# Reading side-chain changes in a minibinder for a CheW-like domain

A phenylalanine sits on a strand of this CheW-like domain-containing protein from Cyanophyceae, in a site where leucine, isoleucine and valine side chains lie among charged neighbours.

Target sequence: MVTSSTQADFFRVQLYPAGANSLAQTRLLIPLDNMLEVMTLPRQAICPVPGVAPGVLGVTNQRGQLIWVVDRRSPKGLGTSAARPNPQEKLTVVLLSQGDGGQVGFVVSQLEGIAPFDLGVAAPVATAWQGFYPHCDRQLVRGPEKGFTLAMAHLSQYLQGTLVNQ

Starting minibinder, 73 residues: GPSVSLKAAAEKGASDITEEERKQYVDFFKENYGEHPKFKSLVEGLEKYKDRPMLVNIIIQILAYFVQDYLNQ

Predicted structure:
């Protein structure tokens, strides 16, 4: 018997900008315990660091701590430089707990709220989605919507590989 | 009536929202947006998770961003 405890709430986040039809029904799902706060940063508040992967914008000072800021909104294969970065651009950044006292900022397109998803139908991230949600360990469904749950261990591996390549 | 600063809530760190401010924001969002189709699920979270003050503070921040953005459209 499946109990009501198979439902879990997540912060429901639009990671990718609107316009990509295959991505229109997907969301990043952030476990409630990993979200520390939401902030708006002008792009110029992020100090670039040479030698990092293209998805790492740099560091910002948050209350005396340097926080890495990661931007994965450009899907794989869309990392063109066709538009110059706008230093006045306001970025929506979710501050995430890494569980060891560390923090990382993750740029998102839109926060949408809290939504329940059924853990009883959770599956590993299918191969077709791994390039878009490499920071995620599960995919969940809610009607036509696919949710991909953020896993801090996967995000931490991504950050370690990126920062070590310096 | 009473008013709250959505800008202040959005700009504060979640840990900087005090217990008294949290009560004011919770009351504000429940009263003014509790039946609003765009915000209802977040507002319901304020009651559902009332025993987790830091989570309530985070929901307040998200609501402040959402409502502020909605009002500026």

That phenylalanine is target F11, and the binder's fourth helix covers it with L55, I58 and I62. The third helix and nearby loops reach target D9, D33, R63 and I114. All structures and binding outcomes here are computational estimates, and none has been measured.

Each candidate is compared with the parent sequence, meaning the best design so far. Changes are always in the binder, and target residues are labelled as such.

## 1. L55S+Q61H

What happens when serine and histidine enter helix 4 together?

Prediction: The candidate ranks worse and is set aside. In the parent sequence, L55 rests against target F11 and L32, while Q61 hydrogen-bonds to the backbone of target V38. The candidate cannot be placed reliably on the target, so neither change can be singled out.

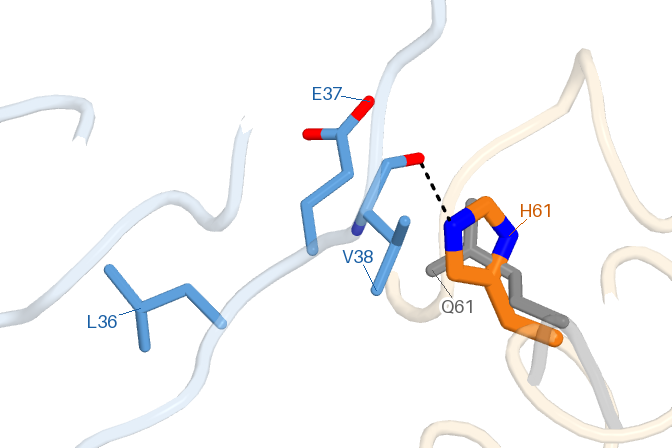
Q61H beside target L36, E37 and V38, with the old side chain gray, the new one orange and target residues blue. Throughout, dashed lines are the polar contacts of just the one model drawn; some don't hold up in repeat predictions, and the text doesn't count them.

## 2. S41Y+Q61K

How does a tyrosine in helix 3 fare alongside a lysine in helix 4?

Prediction: This is a better predicted binder, and it becomes the parent sequence. S41 hydrogen-bonds to the backbone of target I114, whereas Y41 lies along target I114, A115 and P116 and bonds to target D9. K61 touches target V38 without glutamine's backbone bond. The ring's broader coverage may help, but either change could be responsible.

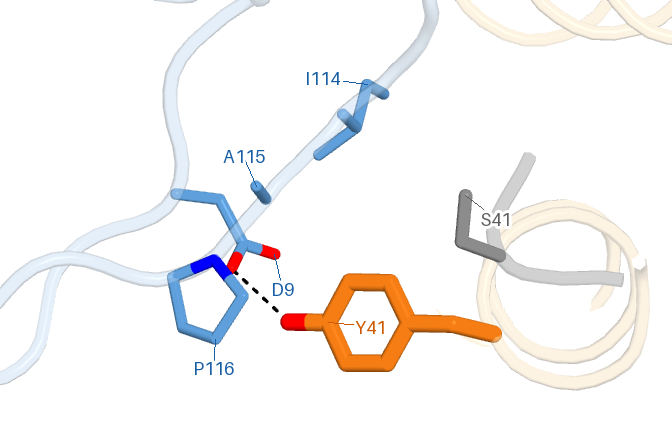
S41Y beside target D9, I114, A115 and P116.

## 3. Y49F+L55R

What follows from removing a hydroxyl in helix 3 and adding a charge in helix 4?

Prediction: Predicted affinity decreases sharply, and the parent sequence stays. There, Y49 hydrogen-bonds to target D9 and touches target L32, while L55 meets target F11 and L32. No dependable arrangement emerges for the candidate. Arginine plausibly suits that nonpolar patch poorly, though this pair does not isolate it.

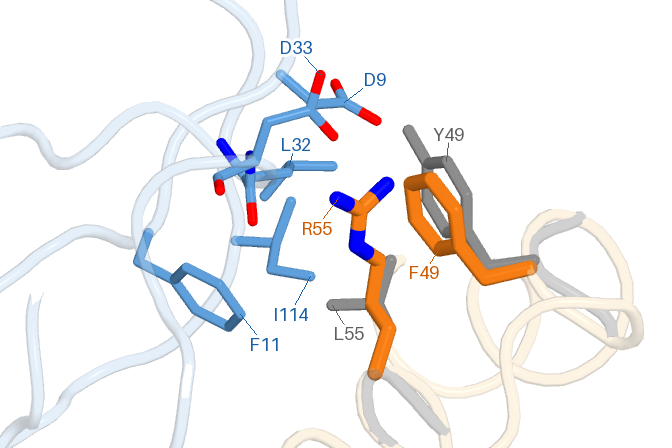
Y49F+L55R laid onto the parent sequence's pose, near target D9, F11, L32, D33 and I114.

## 4. Y65I

How does isoleucine compare with tyrosine late in helix 4?

Prediction: The candidate ranks far better, and Y65I is carried forward. In the parent sequence, Y65 touches and hydrogen-bonds to target Q110. I65 instead settles against target V38 and M39 as the binder shifts. Binder Y49 gains target I114 and binder K61 reaches target E37, while binder Y41 loses target D9 and I114. A compact hydrophobic side chain may let the whole helix seat more favorably.

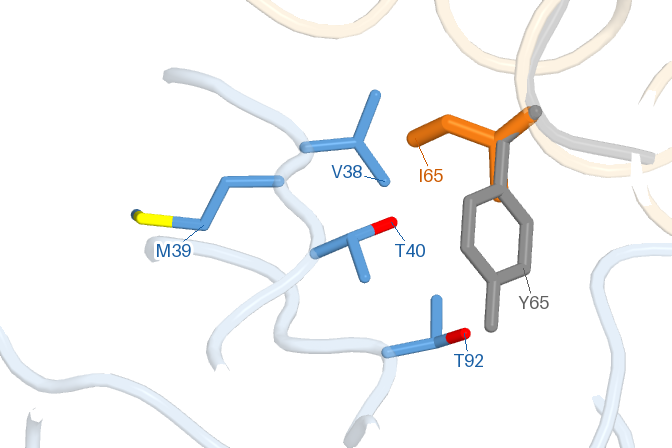
Y65I near target V38, M39, T40 and T92, with the old binder laid onto the new pose.

## 5. A14L+I60V

What comes of enlarging a loop residue while trimming one in helix 4?

Prediction: The pair is predicted to be very harmful and is dropped. The backbone hydrogen bond from A14 to target E37 gives way to simple contact through leucine, and binder S15 loses its bond to target R63. Position 60 has no consistent target contact with either residue. Loop disruption is a plausible cause, but an effect of valine within the binder remains possible.

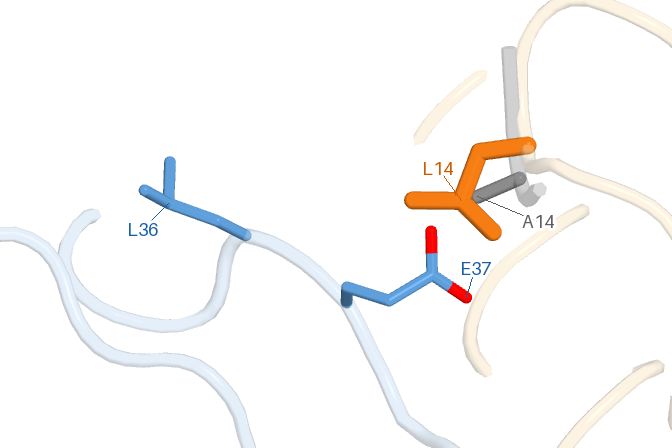
A14L beside target L36 and E37.

## 6. I59Q

What does a polar amide do at position 59 of helix 4?

Prediction: It underperforms in silico, so isoleucine stays. Both side chains touch target I114, and glutamine adds a hydrogen bond to its backbone. Contacts elsewhere rearrange, with binder I65 losing target V38. The new bond may not repay the cost of taking an amide out of water.

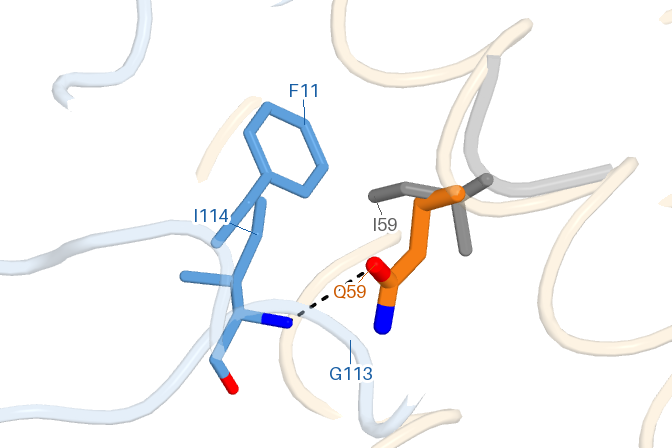
I59Q beside target F11, G113 and I114.

## 7. I65S

How does a small polar residue fare at position 65?

Prediction: This is a much poorer predicted binder. I65 leans on target V38 and M39, but serine finds no lasting partner. The binder shifts, and its I58 loses target M35. Serine probably offers too little nonpolar surface here.

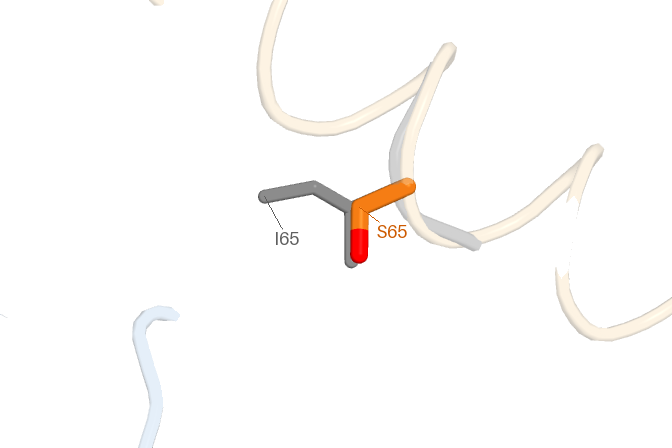
I65S with the old binder laid onto the new pose and no target residue close enough to be drawn.

## 8. D16T+F66Y

What if a loop loses an acid while helix 4 gains a hydroxyl?

Prediction: Predicted affinity decreases, and neither change is kept. D16 forms a salt bridge with target R63, which neutral threonine cannot replace. F66 contacts target T92, Q110 and L111; tyrosine gives up the first of these and hydrogen-bonds to the backbone of target L111. Either change could contribute.

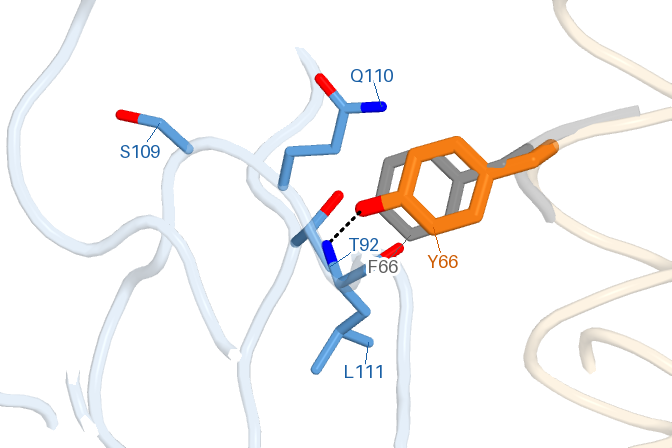
F66Y beside target T92, S109, Q110 and L111.

## 9. I65T

How does threonine, branched like isoleucine, compare at position 65?

Prediction: It ranks far worse. Packing against target V38 and M39 is replaced by a glancing contact with target T40, and binder K61 also loses target V38. Branching alone appears insufficient when the side chain is smaller and more polar.

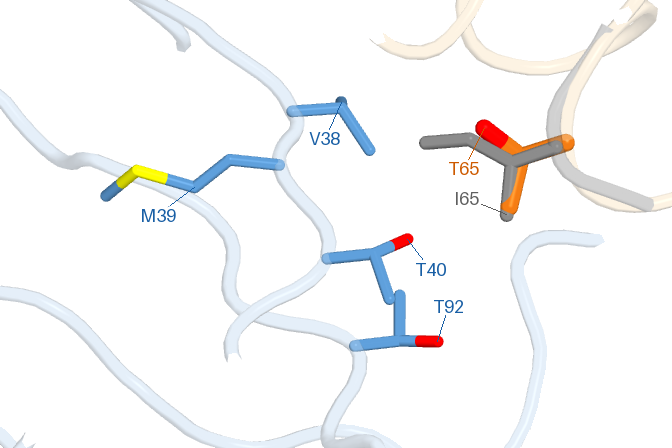
I65T beside target V38, M39, T40 and T92.

## 10. Y49F

What does removing this helix 3 hydroxyl do on its own?

Prediction: The change is predicted to be harmless but brings no clear gain, so Y49 stays. Phenylalanine loses the hydrogen bond to target D9 yet lies against target D9, L32 and I114. The ring seems to matter more than the hydroxyl. This points toward L55R as the problem in candidate 3, although the parent sequence differs.

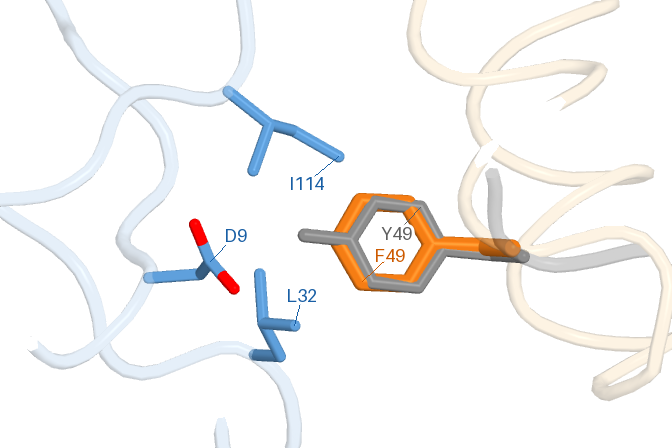
Y49F beside target D9, L32 and I114.

## 11. F66Y

How does tyrosine fare at position 66 with D16 left in place?

Prediction: The candidate is a poorer predicted binder. As in candidate 8, the ring keeps target Q110 and L111, loses target T92 and bonds to the backbone of target L111. F66Y is therefore unfavorable by itself, perhaps because its hydroxyl is awkward to accommodate against the strand.

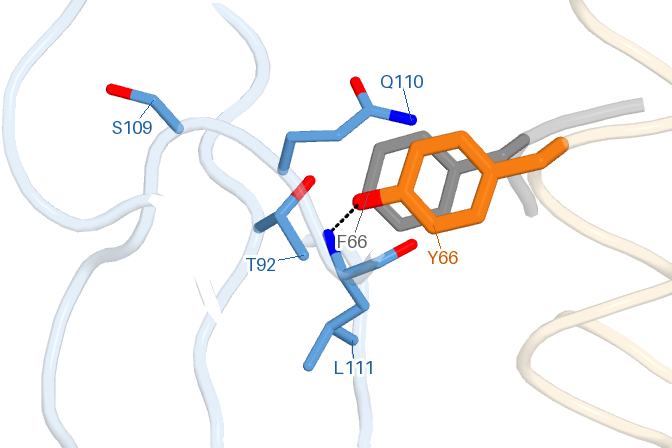
F66Y alone, beside target T92, S109, Q110 and L111.

## 12. I65F

What happens with a nonpolar ring at position 65?

Prediction: Predicted affinity decreases steeply. Phenylalanine only grazes target T40 and lacks isoleucine's contacts with target V38 and M39. Together with the tyrosine result, this suggests that an aromatic ring fits poorly here, however hydrophobic it is.

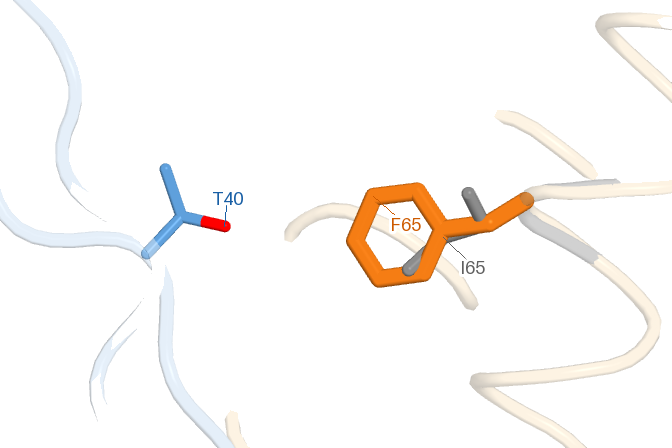
I65F near target T40, with the old binder laid onto the new pose.

## 13. Y49E

How does glutamate compare with tyrosine at position 49?

Prediction: It ranks far worse. Y49 bonds to target D9 and covers target L32 and I114, whereas the candidate yields no trustworthy pose. Since phenylalanine is tolerated, likely explanations are loss of the ring, repulsion from target D9, or both.

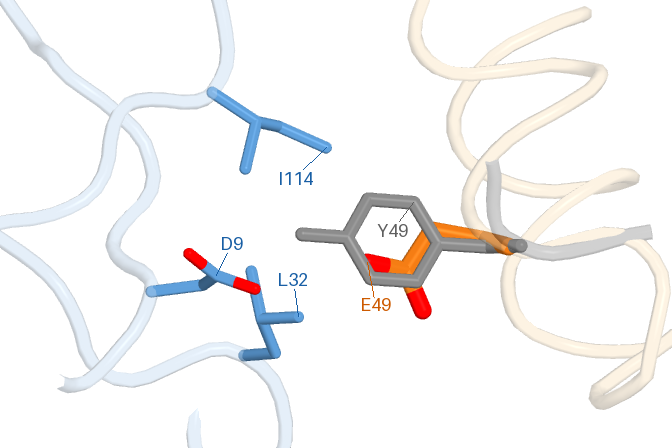
Y49E laid onto the parent sequence's pose, near target D9, L32 and I114.

## 14. A14Y+I59L

What results from a ring in the loop and a leucine in helix 4?

Prediction: The pair underperforms badly in silico. Y14 merely brushes target L36 and E37, without alanine's backbone bond to the latter, and binder S15 loses target R63. L59 preserves isoleucine's contact with target I114. The resemblance to candidate 5 suggests that bulk at position 14 is unwelcome, but neither candidate isolates it.

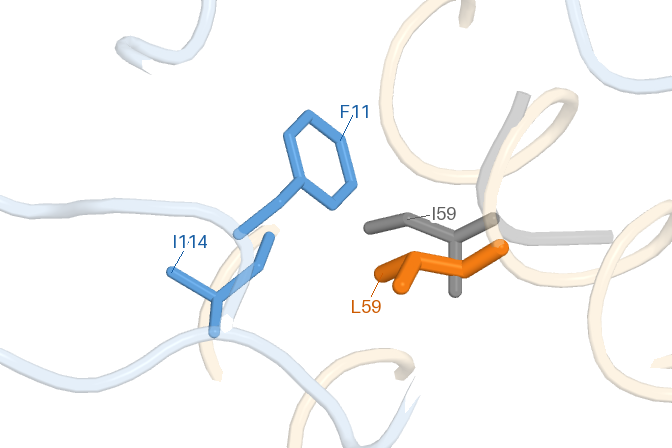
I59L beside target F11 and I114.

## 15. S15D+I65M

How does an acidic loop residue fare with methionine at position 65?

Prediction: The candidate ranks far worse, leaving the parent sequence in place. S15 hydrogen-bonds to target R63, while D15 holds no stable contact despite its complementary charge. M65 keeps target V38 but loses target M39, and binder F66 loses target T92 and Q110. The penalty could come from either site.

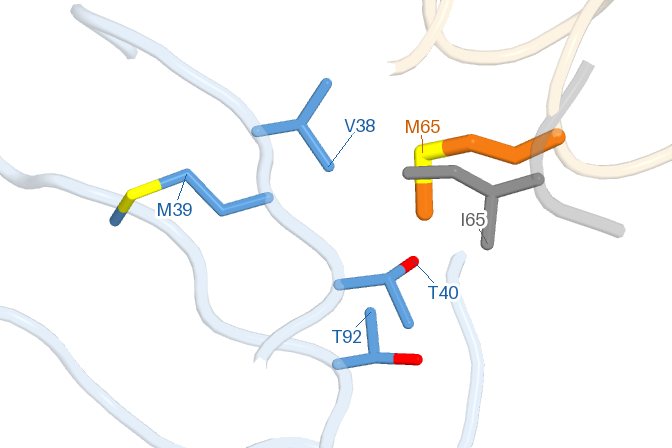
I65M beside target V38, M39, T40 and T92.

## 16. G13P

What does proline do in place of a flexible loop glycine?

Prediction: The ranking is about the same, and glycine is retained. G13 skims target E37 and R63, while proline rests against target R63. The loop appears to tolerate the restriction without profiting from the contact.

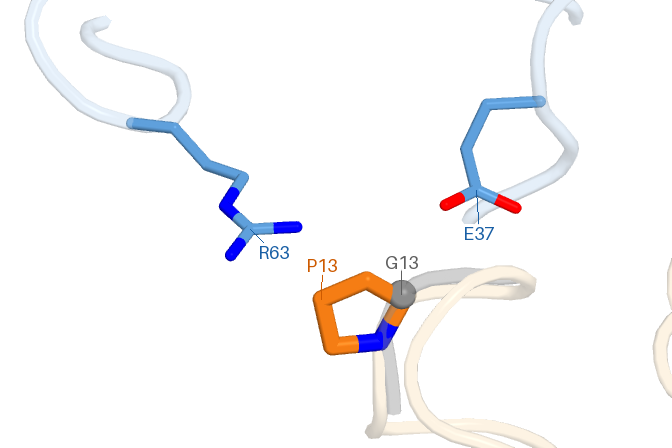
G13P beside target E37 and R63.

## 17. F66M

How does a flexible nonpolar chain compare with the ring at position 66?

Prediction: Methionine outperforms it in silico and enters the parent sequence. Contact moves from target T92, Q110 and L111 to target L111 and E112. Binder Y41 regains target D9 and I114, although other contacts lapse, including the bond from binder S15 to target R63. Methionine may adapt to this strand more easily than either aromatic ring.

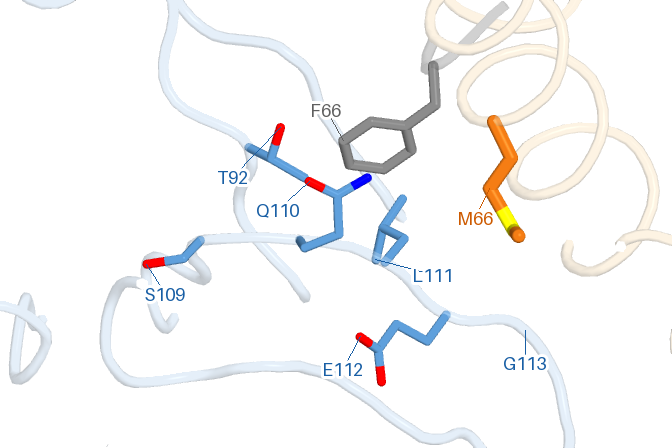
F66M beside target T92 and the stretch from S109 to G113.

## 18. I58F

What follows from placing a ring at position 58 of helix 4?

Prediction: The change is predicted to be strongly harmful, so isoleucine stays. I58 touches target F11, M35 and L36. Phenylalanine exchanges target F11 for target E37, and binder I59 loses target F11 too. The larger side chain probably disrupts the close fit around the target's ring.

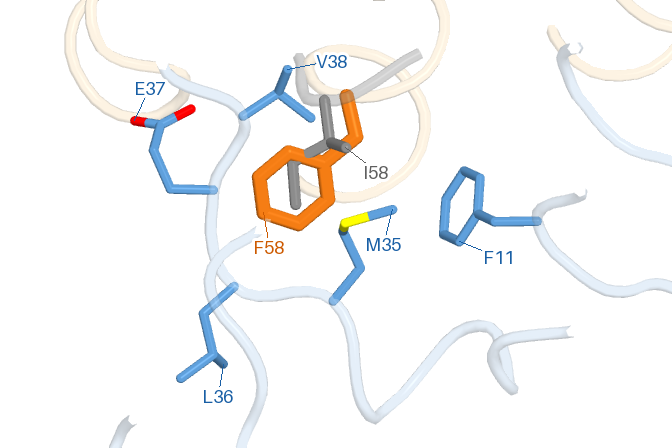
I58F beside target F11, M35, L36, E37 and V38.

## 19. G13P

How does the loop proline fare now that the parent sequence carries M66?

Prediction: Predicted affinity is essentially unchanged, and the change is not kept. Glycine only just reaches target E37, whereas proline contacts target R63 and binder S15 recovers its bond to that arginine. These added contacts again bring no clear advantage.

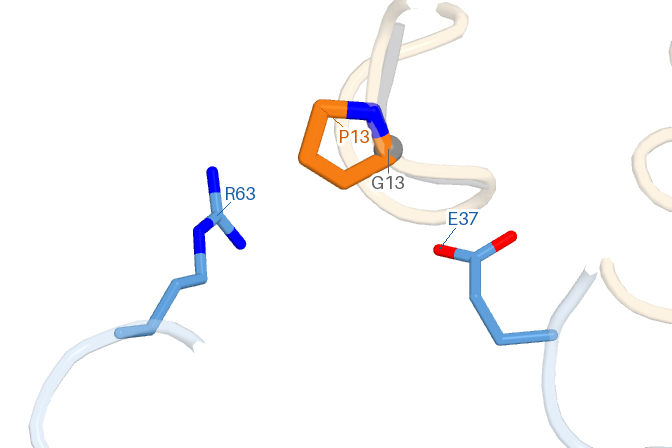
G13P in the M66 background, beside target E37 and R63.

## The best design and what the target favors

Candidate 17 is the best overall. It carries S41Y+Q61K+Y65I+F66M and is a far better predicted binder than the start, with a confidently modelled interface.

Final sequence: GPSVSLKAAAEKGASDITEEERKQYVDFFKENYGEHPKFKYLVEGLEKYKDRPMLVNIIIKILAIMVQDYLNQ

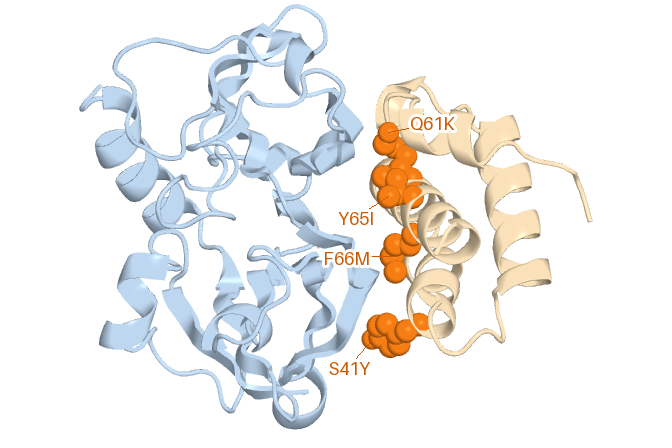
The whole final complex, with the target pale blue, the binder pale orange and side chains that differ from the start as orange spheres.

The predictions favor an aliphatic face on helix 4, with L55, I58, I59 and I62 gathered around target F11. Isoleucine is the preferred residue tried at position 65, and methionine at 66. Both touch target L111 in the final model, so the earlier contacts of I65 with target V38 and M39 may not fully explain its advantage.

On helix 3, the predictions favor a ring at position 49, with or without its hydroxyl. Y41 along target I114 to P116 and helix 4's K61, which finally forms a salt bridge with target E37, are supported only as a pair. Binder D16, K48 and R52 complete the rim by pairing with target R63, D9 and D33, respectively.

The predictions weigh against small polar residues at 65, rings at 58 or 65, glutamine at 59, glutamate at 49 and tyrosine at 66. Paired changes also cast doubt on bulk at 14 and polar or charged residues at 55. Overall, they favor well-fitted nonpolar side chains over extra hydrogen bonds to the target's backbone.